# Fitting a minibinder to an oily surface with a charged rim

Covering a hydrophobic patch is harder when charged residues surround it. A binder has to fit the oily side chains closely enough to displace water, while leaving each nearby charge either solvated or paired. The target here, a bacterial chromate resistance exported family protein, posed that problem with a surface of leucines, isoleucines and aromatic rings bordered by arginine and lysine.

Target sequence: MKWVTRERPKIDRIACPWLIARFIDKEPEFLYKPTASVLQVAQDTGAIPYDVRGVELTHDGDLCSFDAFLKKYELTDPALQQLTVIVRGADTSRLDLAPQSAGL

Starting minibinder, 89 residues long: MSQEKIIKEFEKLLKEFAKLFQKLVKKKAKKKGKKDDEDEDIEFYASIYAAMQRAHQLLKGGGLTPETAELLMELFIEMNRHFQRLLQQ

Predicted starting complex, target first:
Amino acid sequence: MKWVTRERPKIDRIACPWLIARFIDKEPEFLYKPTASVLQVAQDTGAIPYDVRGVELTHDGDLCSFDAFLKKYELTDPALQQLTVIVRGADTSRLDLAPQSAGL
Amino acid sequence: MSQEKIIKEFEKLLKEFAKLFQKLVKKKAKKKGKKDDEDEDIEFYASIYAAMQRAHQLLKGGGLTPETAELLMELFIEMNRHFQRLLQQ
């Protein structure tokens, strides 16, 4: 399956390809395009767009694109749910807002 | 893999990341402080390093299951690889 997002490093653009390859798509192809081109490339190639404005697999409020993947693909594994808290904190630059303890 | 081995491997990743980060800072200093894409890279990789340090503290405190710790290690290995590719320039 083809996947397309914008260029530039960001935690979601490293973490989401990892999640896709590990849990979602056994033969992924990742395309990186200028922000203005991502949706057109998705249309032209059939690639699934992510981490850009106006698509399903992107930020939603305080939730990051990684959270969107867990929701859409029903990845309910407790380890992934704990992992996304750390990813979300790094993505929002508000690490003190992320839950620290699961022991309550 | 034992919890102690996971913690030790994570410490190794942190030390490697810190070394790569020092190289990035030195590379930026040679460019005489002009604002460019390397300023954004410094901010980005500093945020990743902070996240790795927080994850390491949770791991040592028993706040992460072994399964979560292994997935975190895999993800941060990918972060280190990305950082190494950046510095090859």

Nothing was tested at the bench, so all structures and effects on binding are computed predictions.

The binder met the target mainly through its second and third helices. Each mutant was made from the best design so far and compared with it. Mutations came in groups, so explanations for any single one are inferences. Residues belong to the binder unless labelled as the target's.

## 1. F44T/S47K

On helix 2, F44 lay against target P9, K10, I11 and I14, while S47 only grazed target A90 and L95. The calculation favored this mutant, and it became the best design so far.

T44 kept contact with target K10 and hydrogen-bonded to the backbone of target P9. K47 reached target I11 and L95 and the backbone of target S93, and the salt bridge to target R8 passed from E40 to D41. Both new side chains combine carbon surface with a polar group, which may suit loops with exposed backbone.

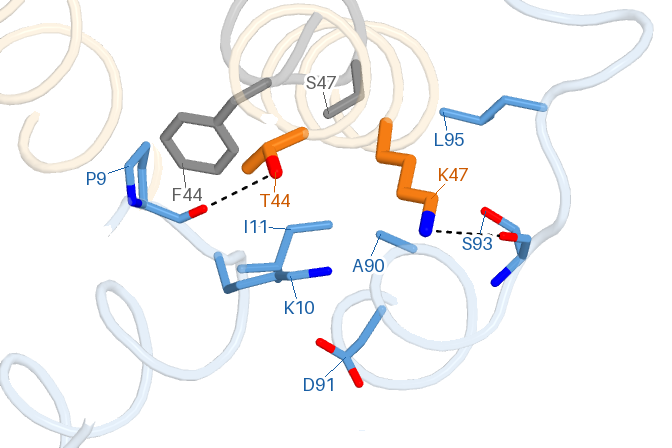
F44T/S47K, with old side chains in gray, new ones in orange, and target residues including P9, K10, I11, S93 and L95 in blue. Dashes in these pictures mark polar contacts in a single prediction; the description keeps to bonds found in a majority of the models.

## 2. E40D/Y45F/A51M/E67S

E40 now paired with target K10, Y45 touched target P9, and A51 touched target A90. On helix 3, E67 hardly reached target A79. The combination was favored, and all four mutations were carried forward.

M51 stretched across target I86, V87 and A90, whereas the other three new residues made little or no contact. The likeliest gain was a flexible methionine covering hydrophobic surface that alanine was too short to reach.

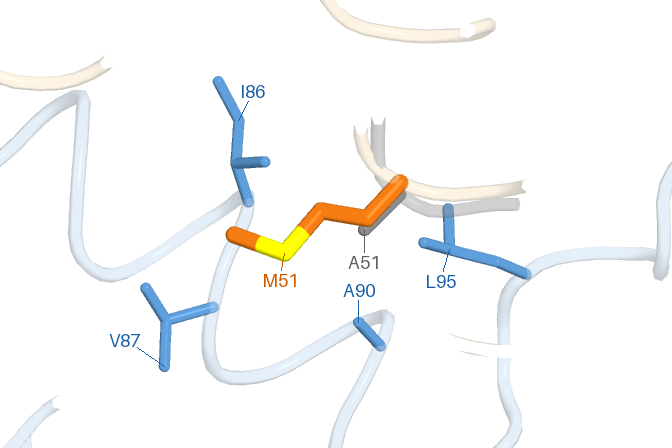
A51M beside target I86, V87, A90 and L95.

## 3. V25W/D37W/T68Q

V25 on helix 1 had no stable target contact. D37 on helix 2 formed a salt bridge with target R8, and T68 on helix 3 touched target A79 and hydrogen-bonded to target Q82. The calculation strongly disfavored the mutant.

W37 scarcely met target R8, and Q68 kept only target A79. The backbone hydrogen bond between G63 and target Q82 also vanished. Losing polar contacts at two separate parts of the site probably explained the drop.

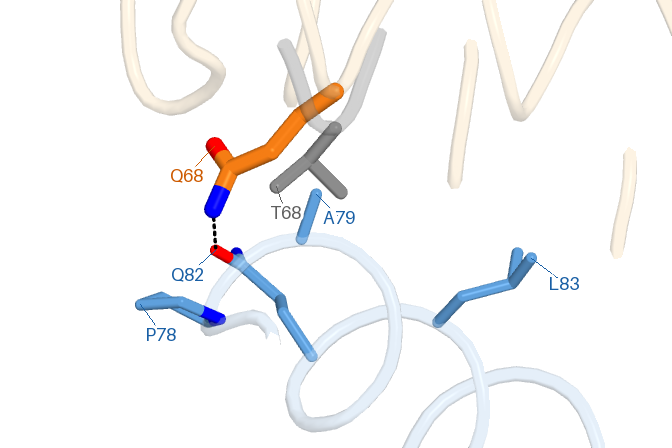
T68Q near target A79, Q82 and L83.

## 4. A46E/M51F

Along helix 2, A46 had no consistent partner, while M51 covered target I86, V87 and A90. This pair was disfavored.

F51 reached the same residues, but K47 lost target I11 and L72 lost target I86. A rigid ring may have crowded its neighbours where methionine could bend. E46 found no partner, though its charge could also have mattered.

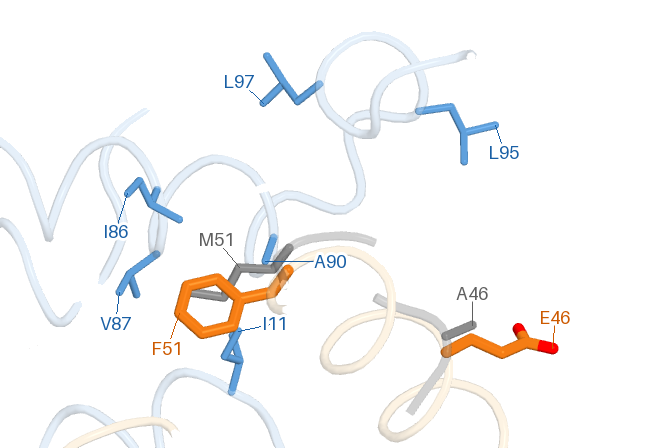
M51F/A46E with target I11, I86, V87, A90 and L97.

## 5. L64A/F83H

The loop residue L64 brushed target Q82 and I86, and F83 on helix 3 rested on target P9 and I14. The calculation disfavored replacing them.

H83 left target P9 and only skimmed target I14, and new contacts by M51 and L75 did not compensate. A more polar ring was plausibly a poorer cover for this patch, although shortening L64 may have contributed.

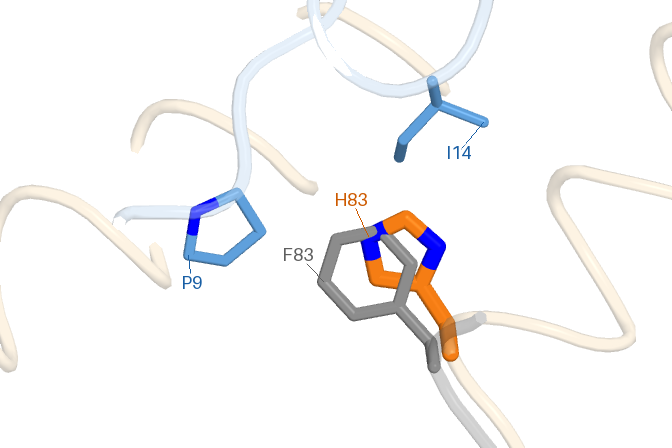
F83H beside target P9 and I14.

## 6. L14I/T65S/H82S

L14 on helix 1 made no lasting target contact, T65 in the loop grazed target Q82, and H82 on helix 3 sat against target P9 and I14. Favored by the calculation, this mutant became the best design so far.

S82 still touched target I14, and L86 now settled on target P9. Removing the histidine ring may have let the end of helix 3 fit more closely. The other two mutations left their contacts essentially unchanged.

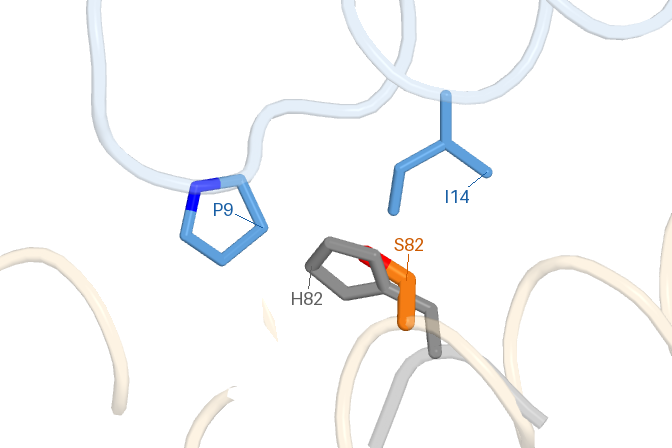
H82S beside target P9 and I14.

## 7. L72A/E74D

On helix 3, L72 contacted target L83 and I86, while E74 lay against target W18 and paired with target R22. The calculation was about indifferent, and the mutations were not kept.

D74 preserved the salt bridge and added a hydrogen bond to target W18. A72 made little contact, but T68 and L75 picked up target L83, and L58 reached target I86. Neighbours apparently made up for the missing leucine, or a gain at one position offset a loss at the other.

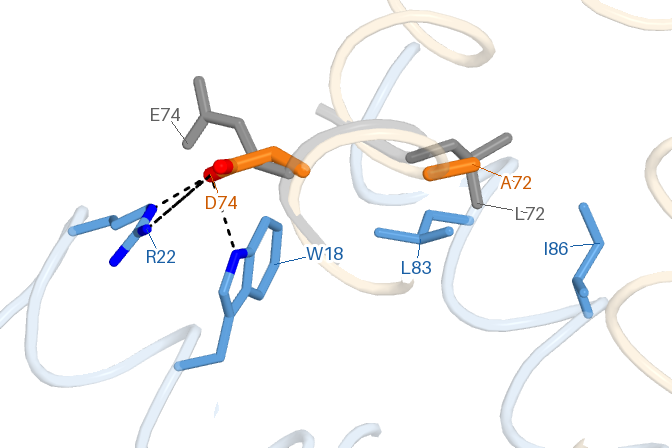
E74D/L72A with target W18, R22, L83 and I86.

## 8. K5E/Q22K/A29K

All three original residues sat on helix 1 without a regular target partner. The mutant was neither favored nor disfavored, and it was set aside. The replacements made no lasting contacts either, suggesting that these charges were too remote to matter much.

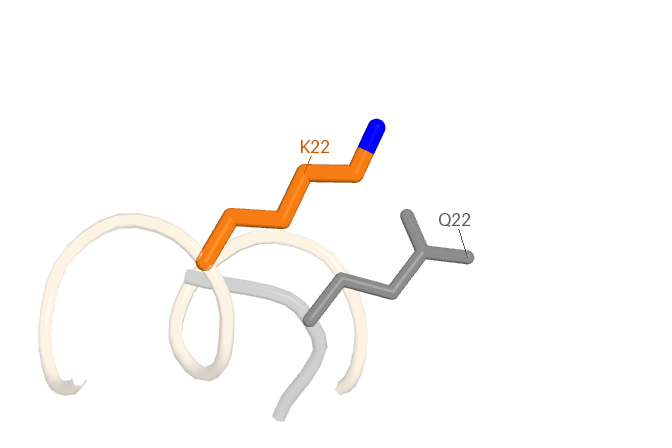
Q22K, with no target residue near enough to draw.

## 9. D40E/K47S/L86E

D40 lightly touched target K10, K47 leaned on target L95, and L86 covered target P9. The calculation disfavored this set.

S47 made only glancing contacts, M51 lost target V87, and E40 formed no salt bridge. Serine probably lacked the reach of lysine. E86 stayed on target P9, but placing a charge against that nonpolar ring may have added a cost.

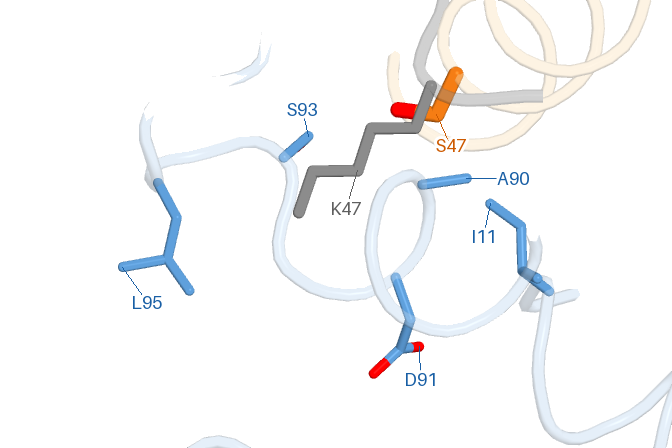
K47S near target I11, A90, S93 and L95.

## 10. D41W/T44Y/I48L

On helix 2, D41 formed a salt bridge with target R8, T44 touched target K10, and I48 touched target I11. The result was strongly disfavored.

Y44 spread over target P9, K10, I11 and I14, and W41 met target P9, leaving D40 to pair with target R8. Meanwhile L48 nearly lost target I11, and D37, S82 and L86 lost their contacts. The large rings seemed to gain surface by displacing other parts of the binder.

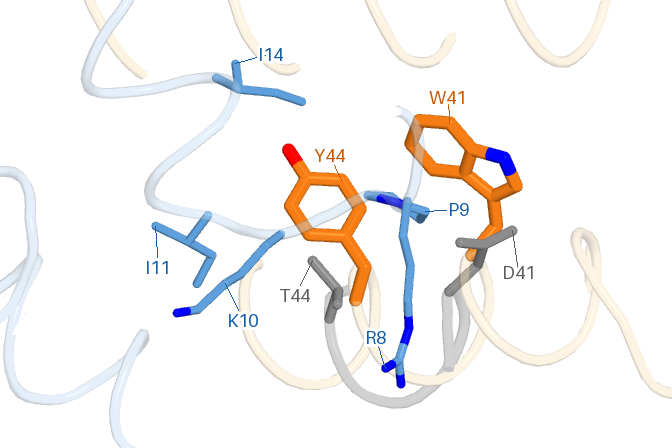
T44Y/D41W with target R8, P9, K10, I11 and I14.

## 11. I48V/L72Y/E74V

I48 rested on target I11, L72 on target L83 and I86, and E74 engaged target W18 and R22. The calculation disfavored the mutant by a wide margin.

V48 kept its contact, but V74 could not form the salt bridge. Y72 hydrogen-bonded to the backbone of target A79 and L83, while T68 lost target Q82 and M51 lost target A90. The missing charge and the bulky tyrosine were both plausible causes.

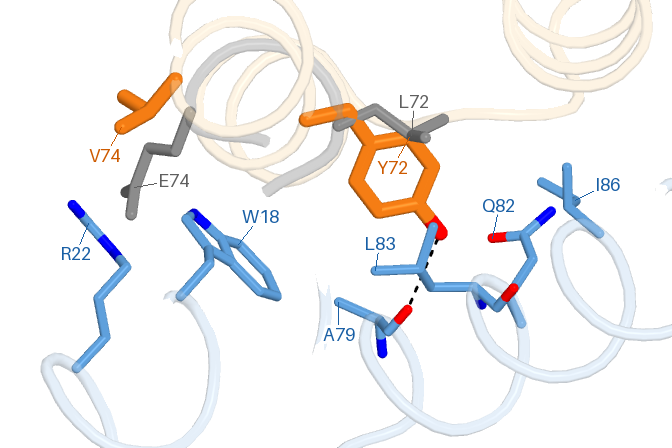
L72Y/E74V with target W18, R22, A79, Q82 and L83.

## 12. E38V/I48Y/L71F/E78Y

E38 grazed target R8, and E78 grazed target I14 and W18. I48 contacted target I11, and L71 on helix 3 nestled among target W18, F23, A79 and L80. This mutant was heavily disfavored.

No reliable bound arrangement emerged, so there were no new contacts to interpret. Three added aromatic rings may simply have overfilled the interface.

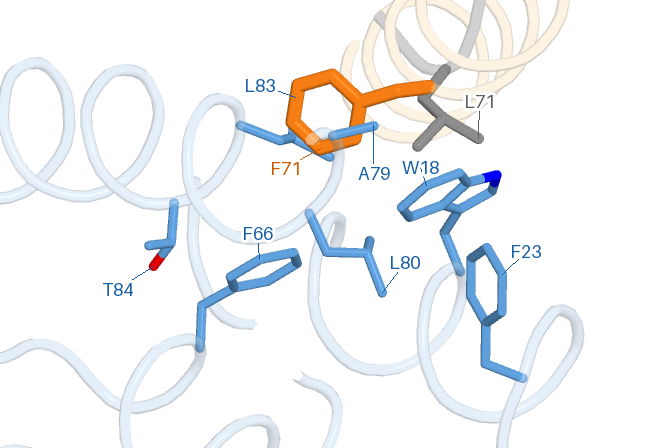
L71F, laid onto the earlier design's pose, among target W18, F23, A79, L80 and L83.

## 13. D37R/M51D/Q89E

D37 lay against target R8, M51 spanned target I86, V87 and A90, and the terminal Q89 had no stable partner. The calculation strongly disfavored these changes.

R37 put a positive charge beside target R8, D51 retained only target I86, and E89 stayed free. Charge repulsion and the cost of stripping water from a carboxylate on an oily surface probably both contributed.

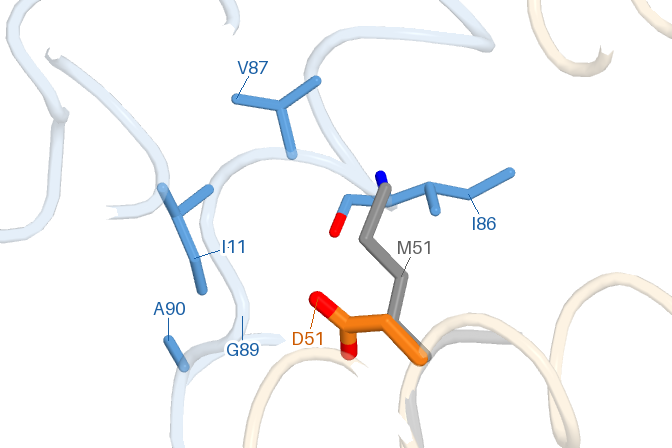
M51D near target I11, I86, V87 and A90.

## 14. T44Y/K47T/E74D

T44 contacted target K10, K47 contacted target L95, and E74 met target W18 and R22. Together, the mutations were strongly disfavored.

Y44 again covered target P9, K10, I11 and I14, and again D37 and L86 lost their contacts. T47 traded target L95 for target I11 and A90. Since D74 kept its salt bridge and had been tolerated in mutant 7, suspicion fell on the two helix 2 mutations.

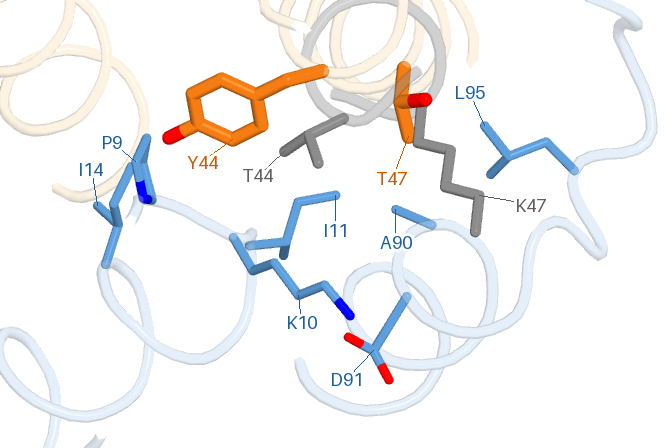
T44Y/K47T with target P9, K10, I11, I14, A90 and L95.

## 15. L71S/E74L

L71 filled the space among target W18, F23, A79 and L80, next to the salt bridge from E74 to target R22. The calculation disfavored the pair.

Both new residues touched only target W18. Serine was likely too small and polar for the hydrophobic cluster, and leucine offered the arginine no countercharge.

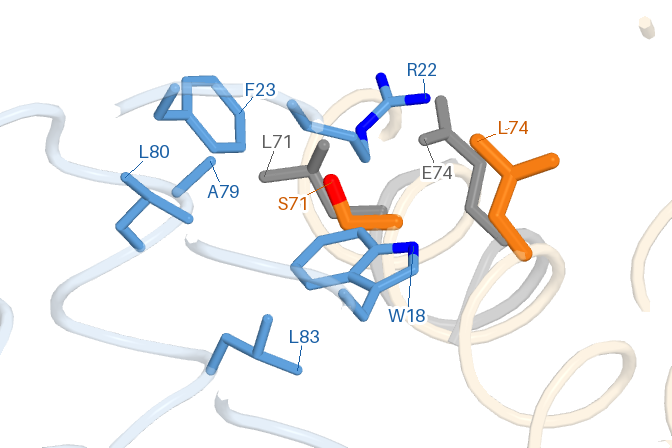
L71S/E74L with target W18, R22, F23, A79 and L80.

## 16. K47R/E78W/F83M

K47 lay on target L95, E78 skimmed target I14 and W18, and F83 touched target P9. The mutant was sharply disfavored by the calculation.

The binder adopted a different pose, in which M83 touched target I14 and neither R47 nor W78 held a contact. The contacts did not reveal which mutation caused the move.

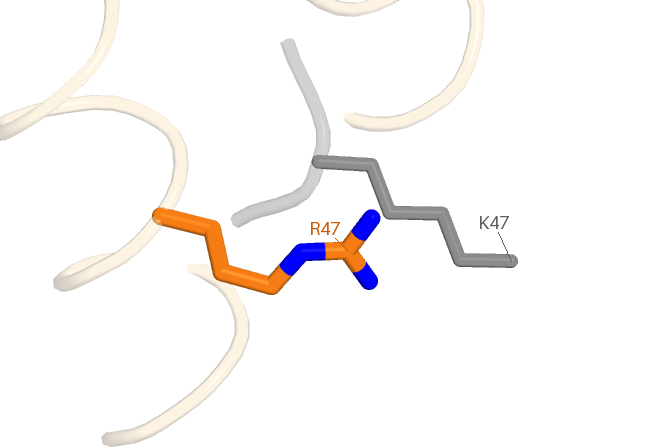
K47R, with the old binder laid onto the new pose and no target residue near enough to draw.

## The final design

Mutant 6 was the best overall, and the calculation strongly favored it over the start. It carried L14I/E40D/F44T/Y45F/S47K/A51M/T65S/E67S/H82S, and its interface was predicted with confidence.

Final sequence: MSQEKIIKEFEKLIKEFAKLFQKLVKKKAKKKGKKDDEDDDIETFAKIYAMMQRAHQLLKGGGLSPSTAELLMELFIEMNRSFQRLLQQ

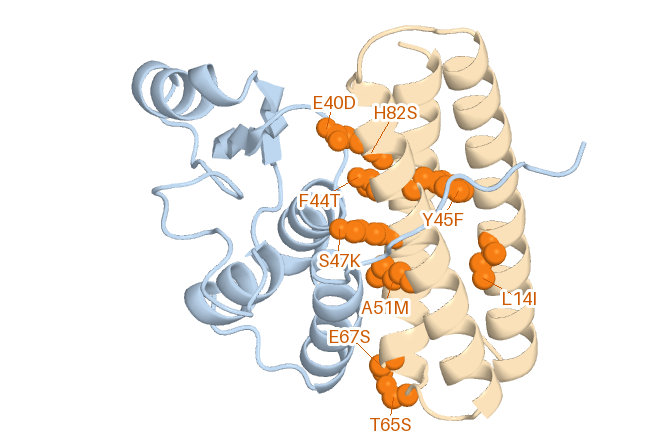
The final complex, with the target in pale blue, the binder in pale orange, and side chains that differ from the start as orange spheres.

## What this target wants from a binder

At the hydrophobic centre, the predictions favored medium-sized, nonaromatic side chains: I48 on target I11, M51 across target I86, V87 and A90, and L71 against target W18 and F23. L72 and L75 extended that surface, though alanine at 72 was tolerated alongside E74D. Near target P9 and I14, the preferred combination was a small S82 with hydrophobic F83 and L86.

At the rim, they favored acidic residues at 37 and 41 facing target R8, and either glutamate or aspartate at 74 facing target R22. They also favored a compact T44, a lysine at 47 reaching target L95, and hydrogen bonds from T68 and G63 to target Q82.

The calculation disfavored mutants that added aromatic bulk within the interface, put polar or charged groups on the hydrophobic patches, or replaced the acids facing the target's arginines with neutral or positive residues. No mutation was tested alone, but the pattern suggested that a side chain did best when it matched the local chemistry and left its neighbours' contacts intact.